# Substitutions in a minibinder against a bS18 acetyltransferase

The target was [ribosomal protein bS18]-alanine N-acetyltransferase from Sporichthyaceae.

Target sequence, possibly a single domain: MELRPVRWWDIEELTGIEAVLFGVDAWTAETFWGELAGIPATRWYRAAVEGEEIVGYVGLAAIEGTGDVQTIAVRHDHQGTGLGGVLLGELLTQAQNAGCSEVLLEVRADNTAAIALYRRRDFVQIAERPQYYQDGVAALIMRREMSG

Starting minibinder: MLRRVVRELREEYRREDPAIVDVALEQLAEYVRERGEEKFTREEMLALFAEIFEPLKPGAEALRNGRHLR

Modelled complex:
């Protein structure tokens, strides 16, 4: 398994993975293109690759000292393997390198595995957005303080 | 040759946002290098650049999405 930068030709494969994992909340190709437009100034994106296939990906927005986890995703057949933690760790390293004082994320309130992972990496819930996702589930807003 | 095409594209797109042009040029260069520079004609590289550049333009993104939903 190798981590490499996301490229424009990955977008079709990424949107395929998005559709399976996130359904109606999936990002579109247009969203991914918009993220690529910010690389490297405000965006940083990596894909986890096995052979020729993307099995996970992670994206950071870092603007004026605040990092945002734009996306972090692991294909179903690679979930529960620790890959989510690897991707999050790489993102946090990049946020540190970019000089972020904090990193924020939004996560479905019913995603107990992701919430547990984020808590182990020192994210704490700071807010909740009721009925944020299209199926009516709330989003938790979580924040990690970056030490300088 | 990729270097000549890059110079030509910088001149042709000189009135566009140079940051967006740079993103598109890097994406083109990575695509061509990974597959072998010798396998592409000048015309093919110019066409690929246009394919990469058009969706990066802010106006196109604004019309389709308005804002990110994350």
């Amino acid at each position: 398994m190798e981590l490499r930068p996301v490229r424009w030709w990955d977008i079709e494969e990424l949107t395929g993975i998005e559709a399976v994992l996130f359904g109606v909340d999936a990002w579109t190709a247009e969203t991914f293109w918009g993220e690529l437009a910010g690389i490297p100034a405000t965006r940083w994106y990596r894909a986890a690759v096995e052979g020729e296939e993307i099995v996970g990906y992670v994206g950071l927005a870092a603007i004026e000292g605040t990092g945002d986890v734009q996306t972090i995703a692991v294909r179903h057949d690679h979930q529960g393997t620790g890959l989510g933690g690897v991707l999050l760790g790489e993102l946090l390293t990049q946020a540190q390198n970019a000089g972020c004082s904090e990193v924020l994320l939004e996560v479905r309130a019913d995603n107990t595995a992701a919430i547990a992972l984020y808590r182990r990496r020192d994210f704490v819930q700071i807010a909740e957005r009721p009925q944020y996702y299209q199926d009516g589930v709330a989003a938790l807003i979580m924040r990690r303080e970056m030490s300088g | 040759m990729l270097r000549r095409v890059v110079r030509e594209l910088r001149e042709e797109y000189r009135r566009e946002d140079p940051a967006i042009v740079d993103v598109a040029l890097e994406q083109l260069a990575e695509y061509v290098r990974e597959r072998g520079e010798e396998k592409f004609t000048r015309e093919e590289m110019l066409a690929l650049f246009a394919e990469i550049f058009e969706p990066l333009k802010p106006g196109a993104e604004a019309l389709r999405n308005g804002r990110h939903l994350r």

None of these binders was made or tested, so every structure and outcome here is a prediction.

## The binder's second and third helices and tail

The first design changed the binder's Q to E at position 27 and L to Q at position 48, and predicted affinity decreased from the starting baseline. These sites lay in helices 2 and 3, respectively. Neither sequence could be placed reliably on the target, so no contacts explained the difference.

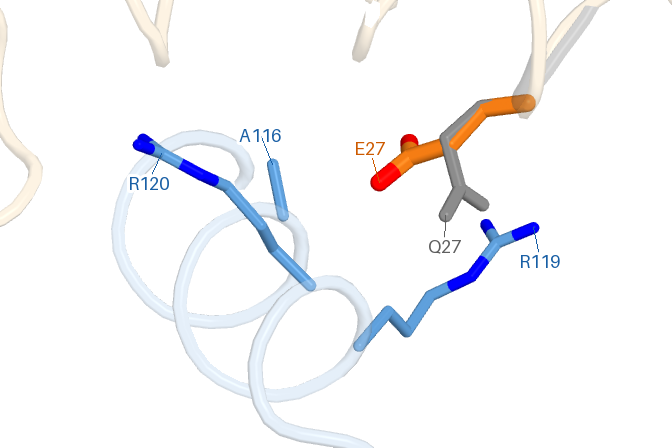
Q to E at position 27, overlaid near target A116, R119 and R120, with the old side chain gray, the new one orange and target residues blue. Throughout, dashed lines are the polar contacts of just the one model drawn; the description keeps to bonds found in a majority of the models.

R to E at position 64 in helix 3, with R to K at position 70 in the tail loop, came out behind in the prediction. The pair reversed one charge and preserved another, and the binding mode stayed uncertain.

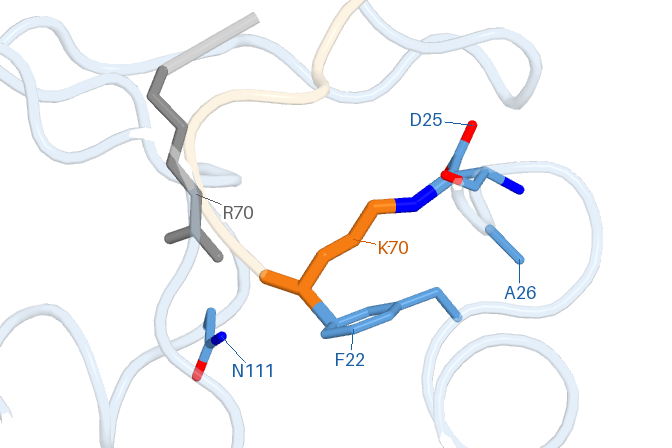
R to K at position 70, overlaid near target F22, D25, A26 and N111.

Predicted affinity also decreased with I to E at position 20 and R to I at position 35. Making helix 2 more negative produced no dependable pose.

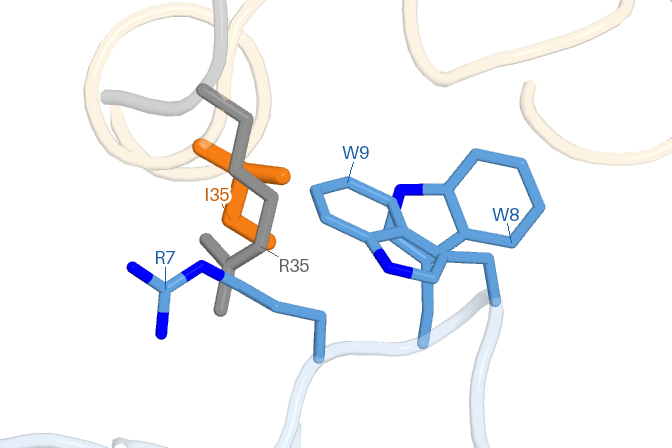
R to I at position 35, overlaid near target R7, W8 and W9.

Combining I to A at position 20 with E to D at position 61 put the design behind in the prediction. A side chain got shorter in each helix, and placement remained unresolved.

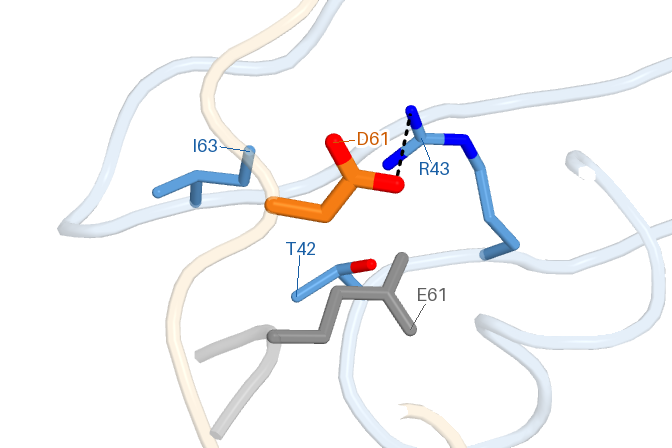
E to D at position 61, overlaid near target T42, R43 and I63.

With Y to I at position 31 and P to Y at position 55, predicted affinity decreased. Replacing proline often helps a helix, but this pair, which also took a ring from helix 2, gave no credible interface.

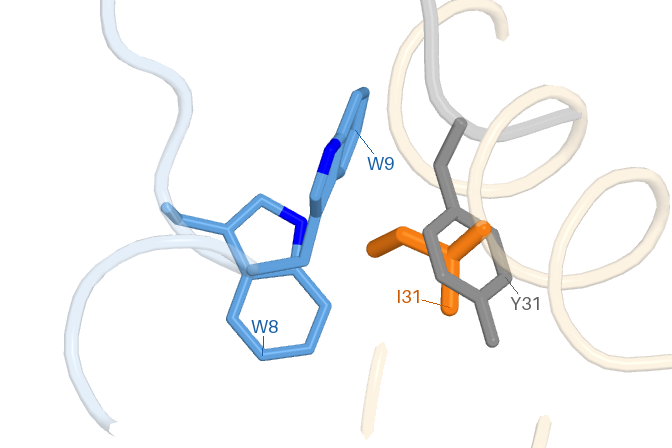
Y to I at position 31, with target W8 and W9.

Q to L at position 27 plus L to K at position 56 finished behind in the prediction. Helix 2 gained a hydrophobic residue and helix 3 lost one, with no reliable contacts to interpret.

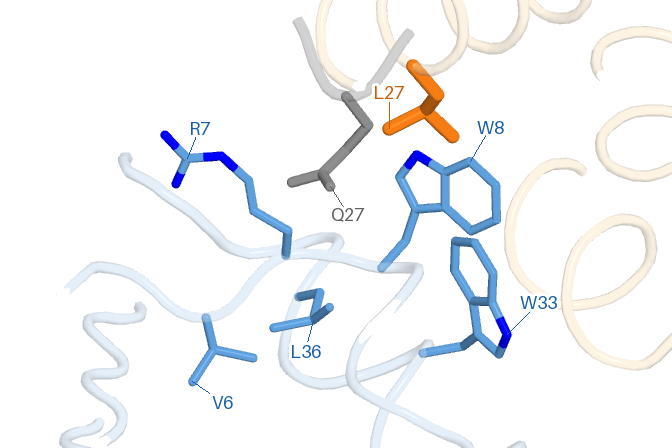
Q to L at position 27, with target W8, W33 and L36.

Y to L at position 31 and E to M at position 51 decreased predicted affinity. Nonpolar side chains replaced a phenol and an acid, but the binder's placement was still in doubt.

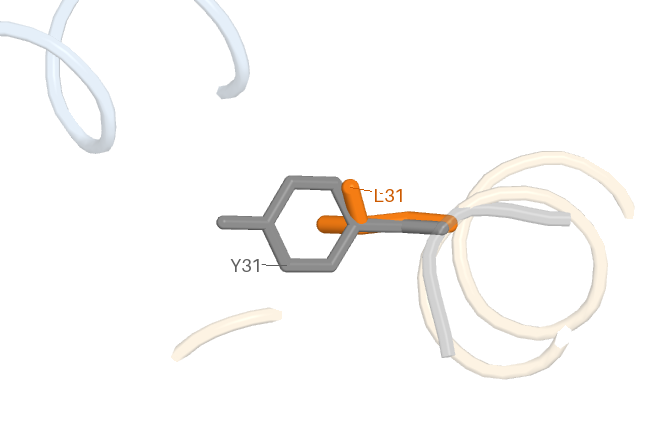
Y to L at position 31, overlaid with no target residue near enough to draw.

The design with E to Q at position 51 and R to E at position 64 came out behind in the prediction. Rearranging the charges on helix 3 did not settle the pose.

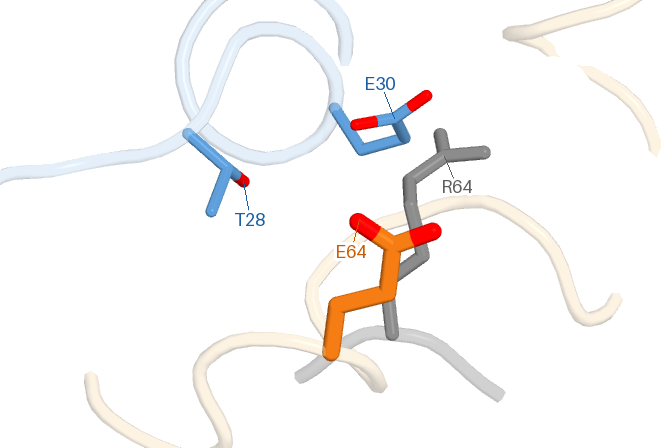
R to E at position 64, overlaid near target T28 and E30.

After V to A at position 23 and E to A at position 30, predicted affinity decreased. Alanine generally suits a helix, but trimming helix 2 left the interface undefined, and the starting sequence remained the baseline.

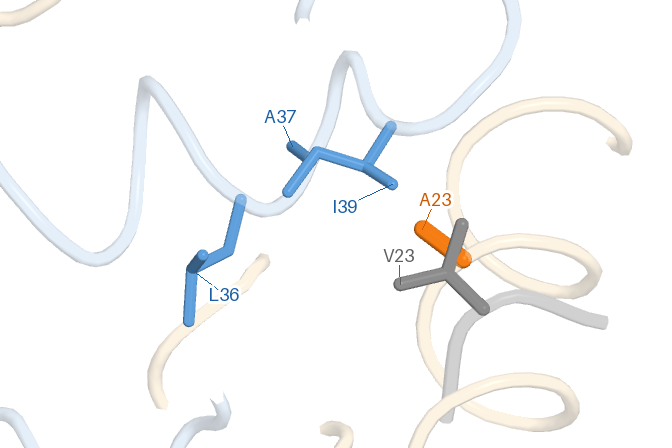
V to A at position 23, with target L36, A37 and I39.

## Around target W8, W9 and W33, and the binder's C-terminus

E to L at position 30 and P to K at position 55 increased predicted affinity greatly, and both were carried forward. The binder now had a well-defined pose, with its L30 against target W9 and its K55 against target W33.

Leucine plausibly suited the indole surface better than a charged glutamate. Lysine can lay its methylene groups along a ring, and it supplies the backbone NH that proline lacks. Earlier pairs containing A30 or Y55 had fallen behind, so merely removing glutamate or proline may not have been enough. Neither substitution could be credited alone.

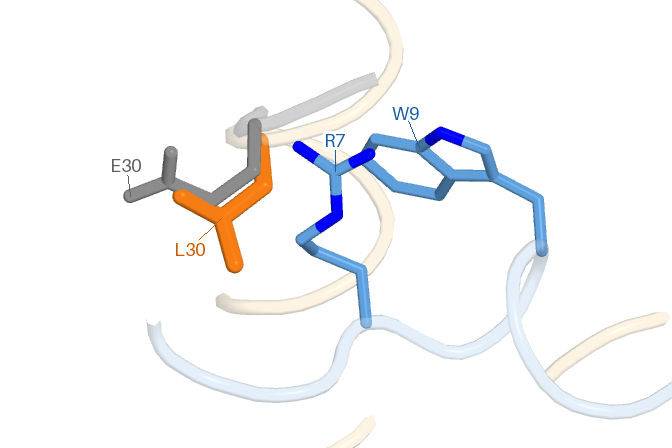
E to L at position 30, with target R7 and W9.

On this baseline, Y to A at position 31 and R to A at position 70 came out far behind in the prediction, and the pose became unreliable again. Binder Y31 had rested against target W8 and W9. Binder R70 had formed a salt bridge with target E18, packed against F22 and W27, and hydrogen-bonded to T71 and, through its own backbone, Y133. Alanine offered neither the ring nor the long charged side chain, and either loss could have been responsible.

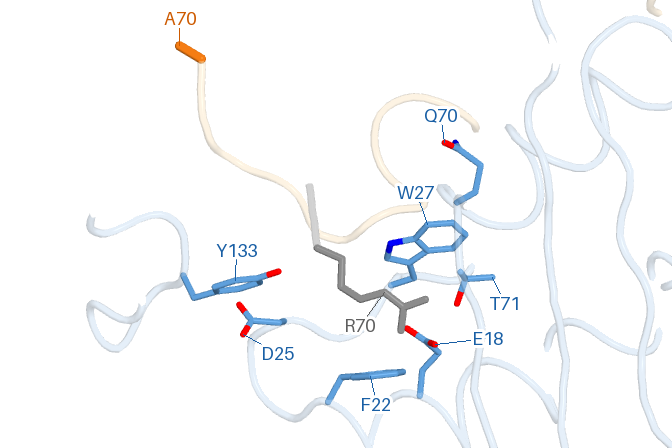
R to A at position 70, overlaid on the earlier pose near target E18, F22, W27 and T71.

Predicted affinity decreased sharply with V to T at position 23 and I to A at position 52. Binder V23 had touched target A37, and binder I52 had leaned on target W8, but the new design had no trustworthy pose. Threonine added a hydroxyl at one nonpolar contact and alanine removed bulk from the other, suggesting that at least one depended on hydrophobic packing.

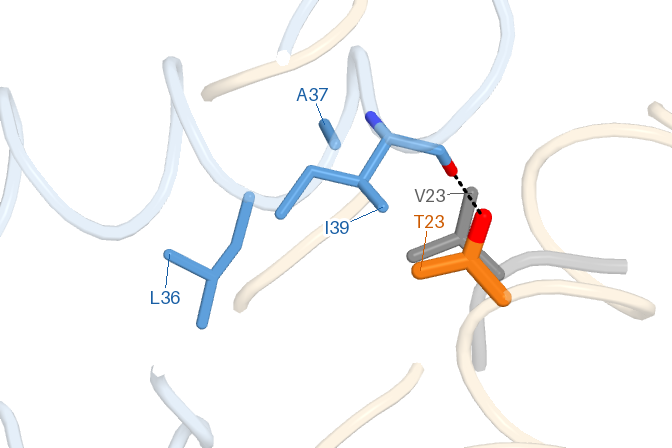
V to T at position 23, with target L36, A37 and I39.

Q to R at position 27, paired with R to A at position 70, fell far behind in the prediction and also lost the defined pose. Binder Q27 had hydrogen-bonded with target W8 while fitting against W8 and L36. Arginine may have fitted poorly there, although the tail substitution could by itself have caused the loss.

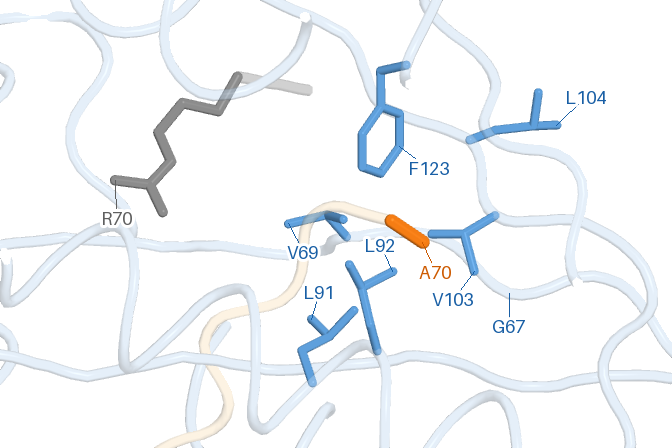
R to A at position 70, overlaid on the earlier pose with target G67, V69, L91 and F123.

## Along the target helix from E30 to E35

P to A at position 58 and H to N at position 68 came out far ahead in the prediction and became the baseline. Binder position 58, in helix 3, only grazed target E30 before and after, but binder A62 now packed against that glutamate. In the tail, H68 had contacted target W27, T31 and E35, with a hydrogen bond to E35, whereas N68 kept only the T31 contact.

These contacts did not explain so large a gain. Removing proline may have let helix 3 sit more regularly, but that substitution was never isolated.

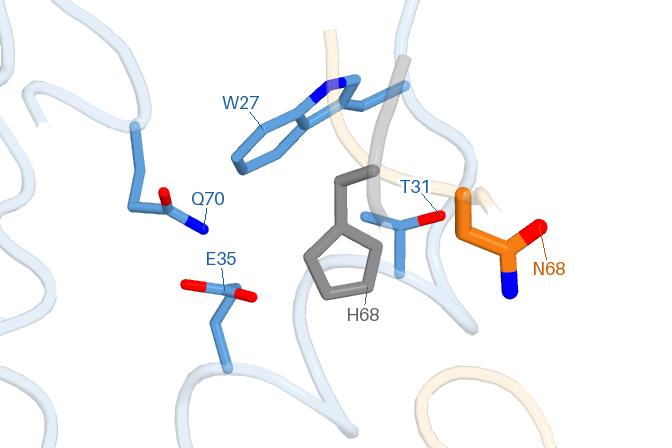
H to N at position 68, with target W27, T31, E35 and Q70.

L to I at position 63 and R to A at position 67 increased predicted affinity further, and both joined the baseline. Binder I63 kept leucine's contacts with target G34 and E35 and added T31. Binder R67 had lacked a consistent partner, while A67 made a backbone hydrogen bond to target T31. Next door, N68 gained a backbone hydrogen bond to target W27 and a hydrogen bond to E35. Together, the shifted branch and smaller side chain may have let the tail settle closer.

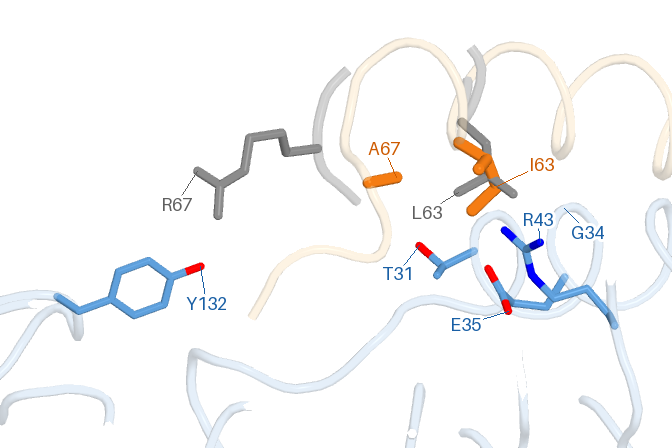
L to I at position 63 and R to A at position 67, with target T31, G34 and E35.

## Across the interface, from target W8 to W27

With I to F at position 52 and A to L at position 67, predicted affinity decreased steeply. Binder F52 still met target W8, but L67 only brushed target T31 and lost the backbone hydrogen bond. Binder Q27 also lost target L36, binder I63 lost target T31, and binder N68 lost its backbone bond to target W27. A new contact between binder R70 and target D25 did not compensate. Extra bulk at either site may have shifted the binder.

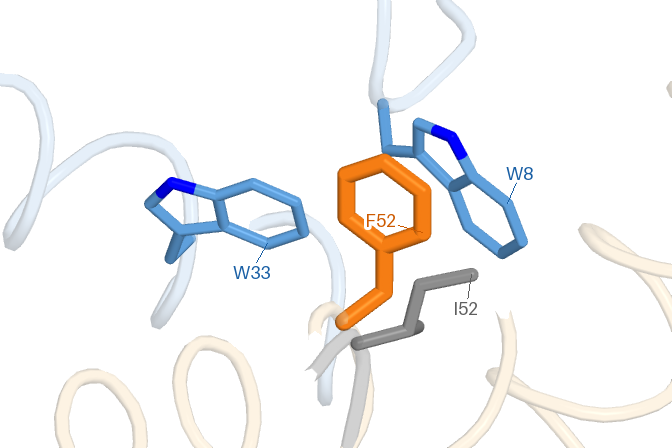
I to F at position 52, with target W8 and W33.

Q to K at position 27 and L to K at position 30 came out behind in the prediction. Binder K27 still lay against target W8 and L36, but bonded to W8 through its backbone, where glutamine had used its side chain. Binder K30 touched target R7 as well as W9, so the added positive charge may have been unwelcome beside that arginine. Elsewhere, binder I52 gained target W33 while binder L56 lost target L36.

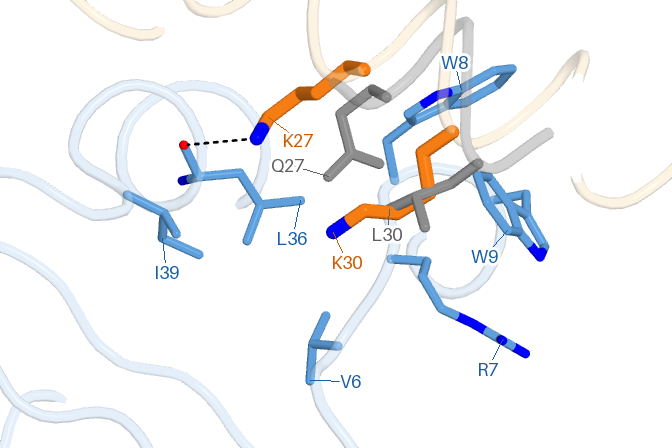
Q to K at position 27 and L to K at position 30, with target R7, W8, W9 and L36.

Predicted affinity decreased with L to A at position 30 and N to H at position 68. Binder A30 contacted target R7 and W9, though with less nonpolar surface to offer. Binder H68 kept the interactions with target W27 but lost the hydrogen bond to E35. Target R7 switched its salt bridge from binder E34 to E26, binder I52 gained target W33, and binder Q27 lost target L36. Thinner packing or the missing hydrogen bond could have accounted for the decrease.

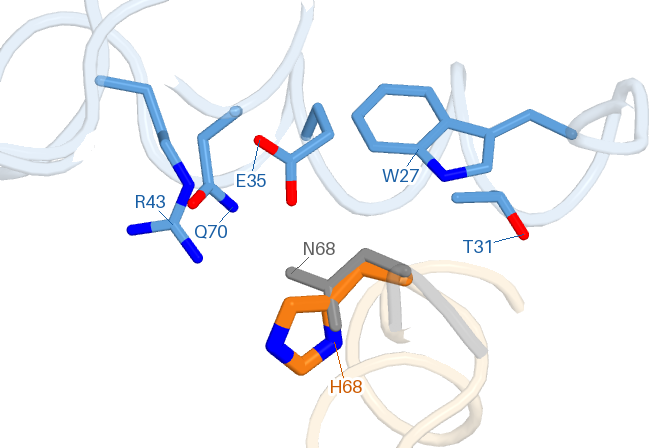
N to H at position 68, with target W27, T31 and E35.

## The interface as a whole

The best design carried L30, K55, A58, I63, A67 and N68, and came out far ahead of the start in the prediction.

Its sequence: MLRRVVRELREEYRREDPAIVDVALEQLALYVRERGEEKFTREEMLALFAEIFEKLKAGAEAIRNGANLR

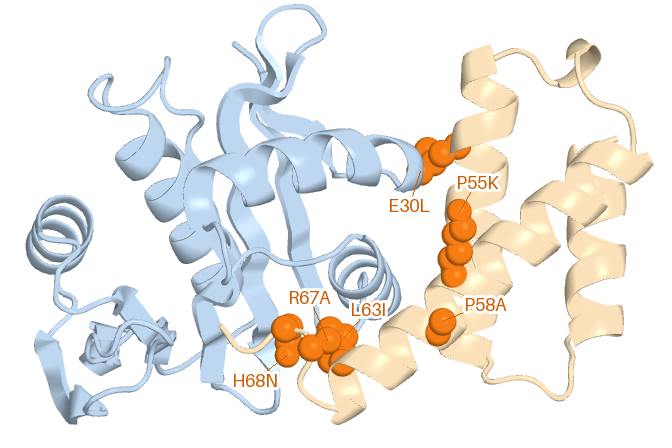
The final complex, with the target pale blue, the binder pale orange and side chains that differ from the start as orange spheres.

The predictions favored nonpolar cover for the target's tryptophans: binder Y31, L48 and I52 on target W8, binder L30 and Y31 on target W9, and binder K55 and L56 on target W33. Around these, binder V23 met target A37, Q27 offered a neutral amide to the backbone of target W8, and acidic E34 paired with target R7.

Along the target's E30 to E35 stretch, they favored a binder helix without prolines at 55 and 58, carrying a small A62 and a branched I63. The preferred tail had a small A67 bonded through its backbone to target T31, an amide at 68 for target E35, and an arginine at 70 reaching target E18, F22 and W27.

Because substitutions always came in pairs, advice on any single position is an inference. With that limit, the predictions argued against cutting binder positions 30, 31, 52 or 70 down to alanine, making 23 polar, placing positive charge at 27 and 30, or enlarging 52 and 67 together.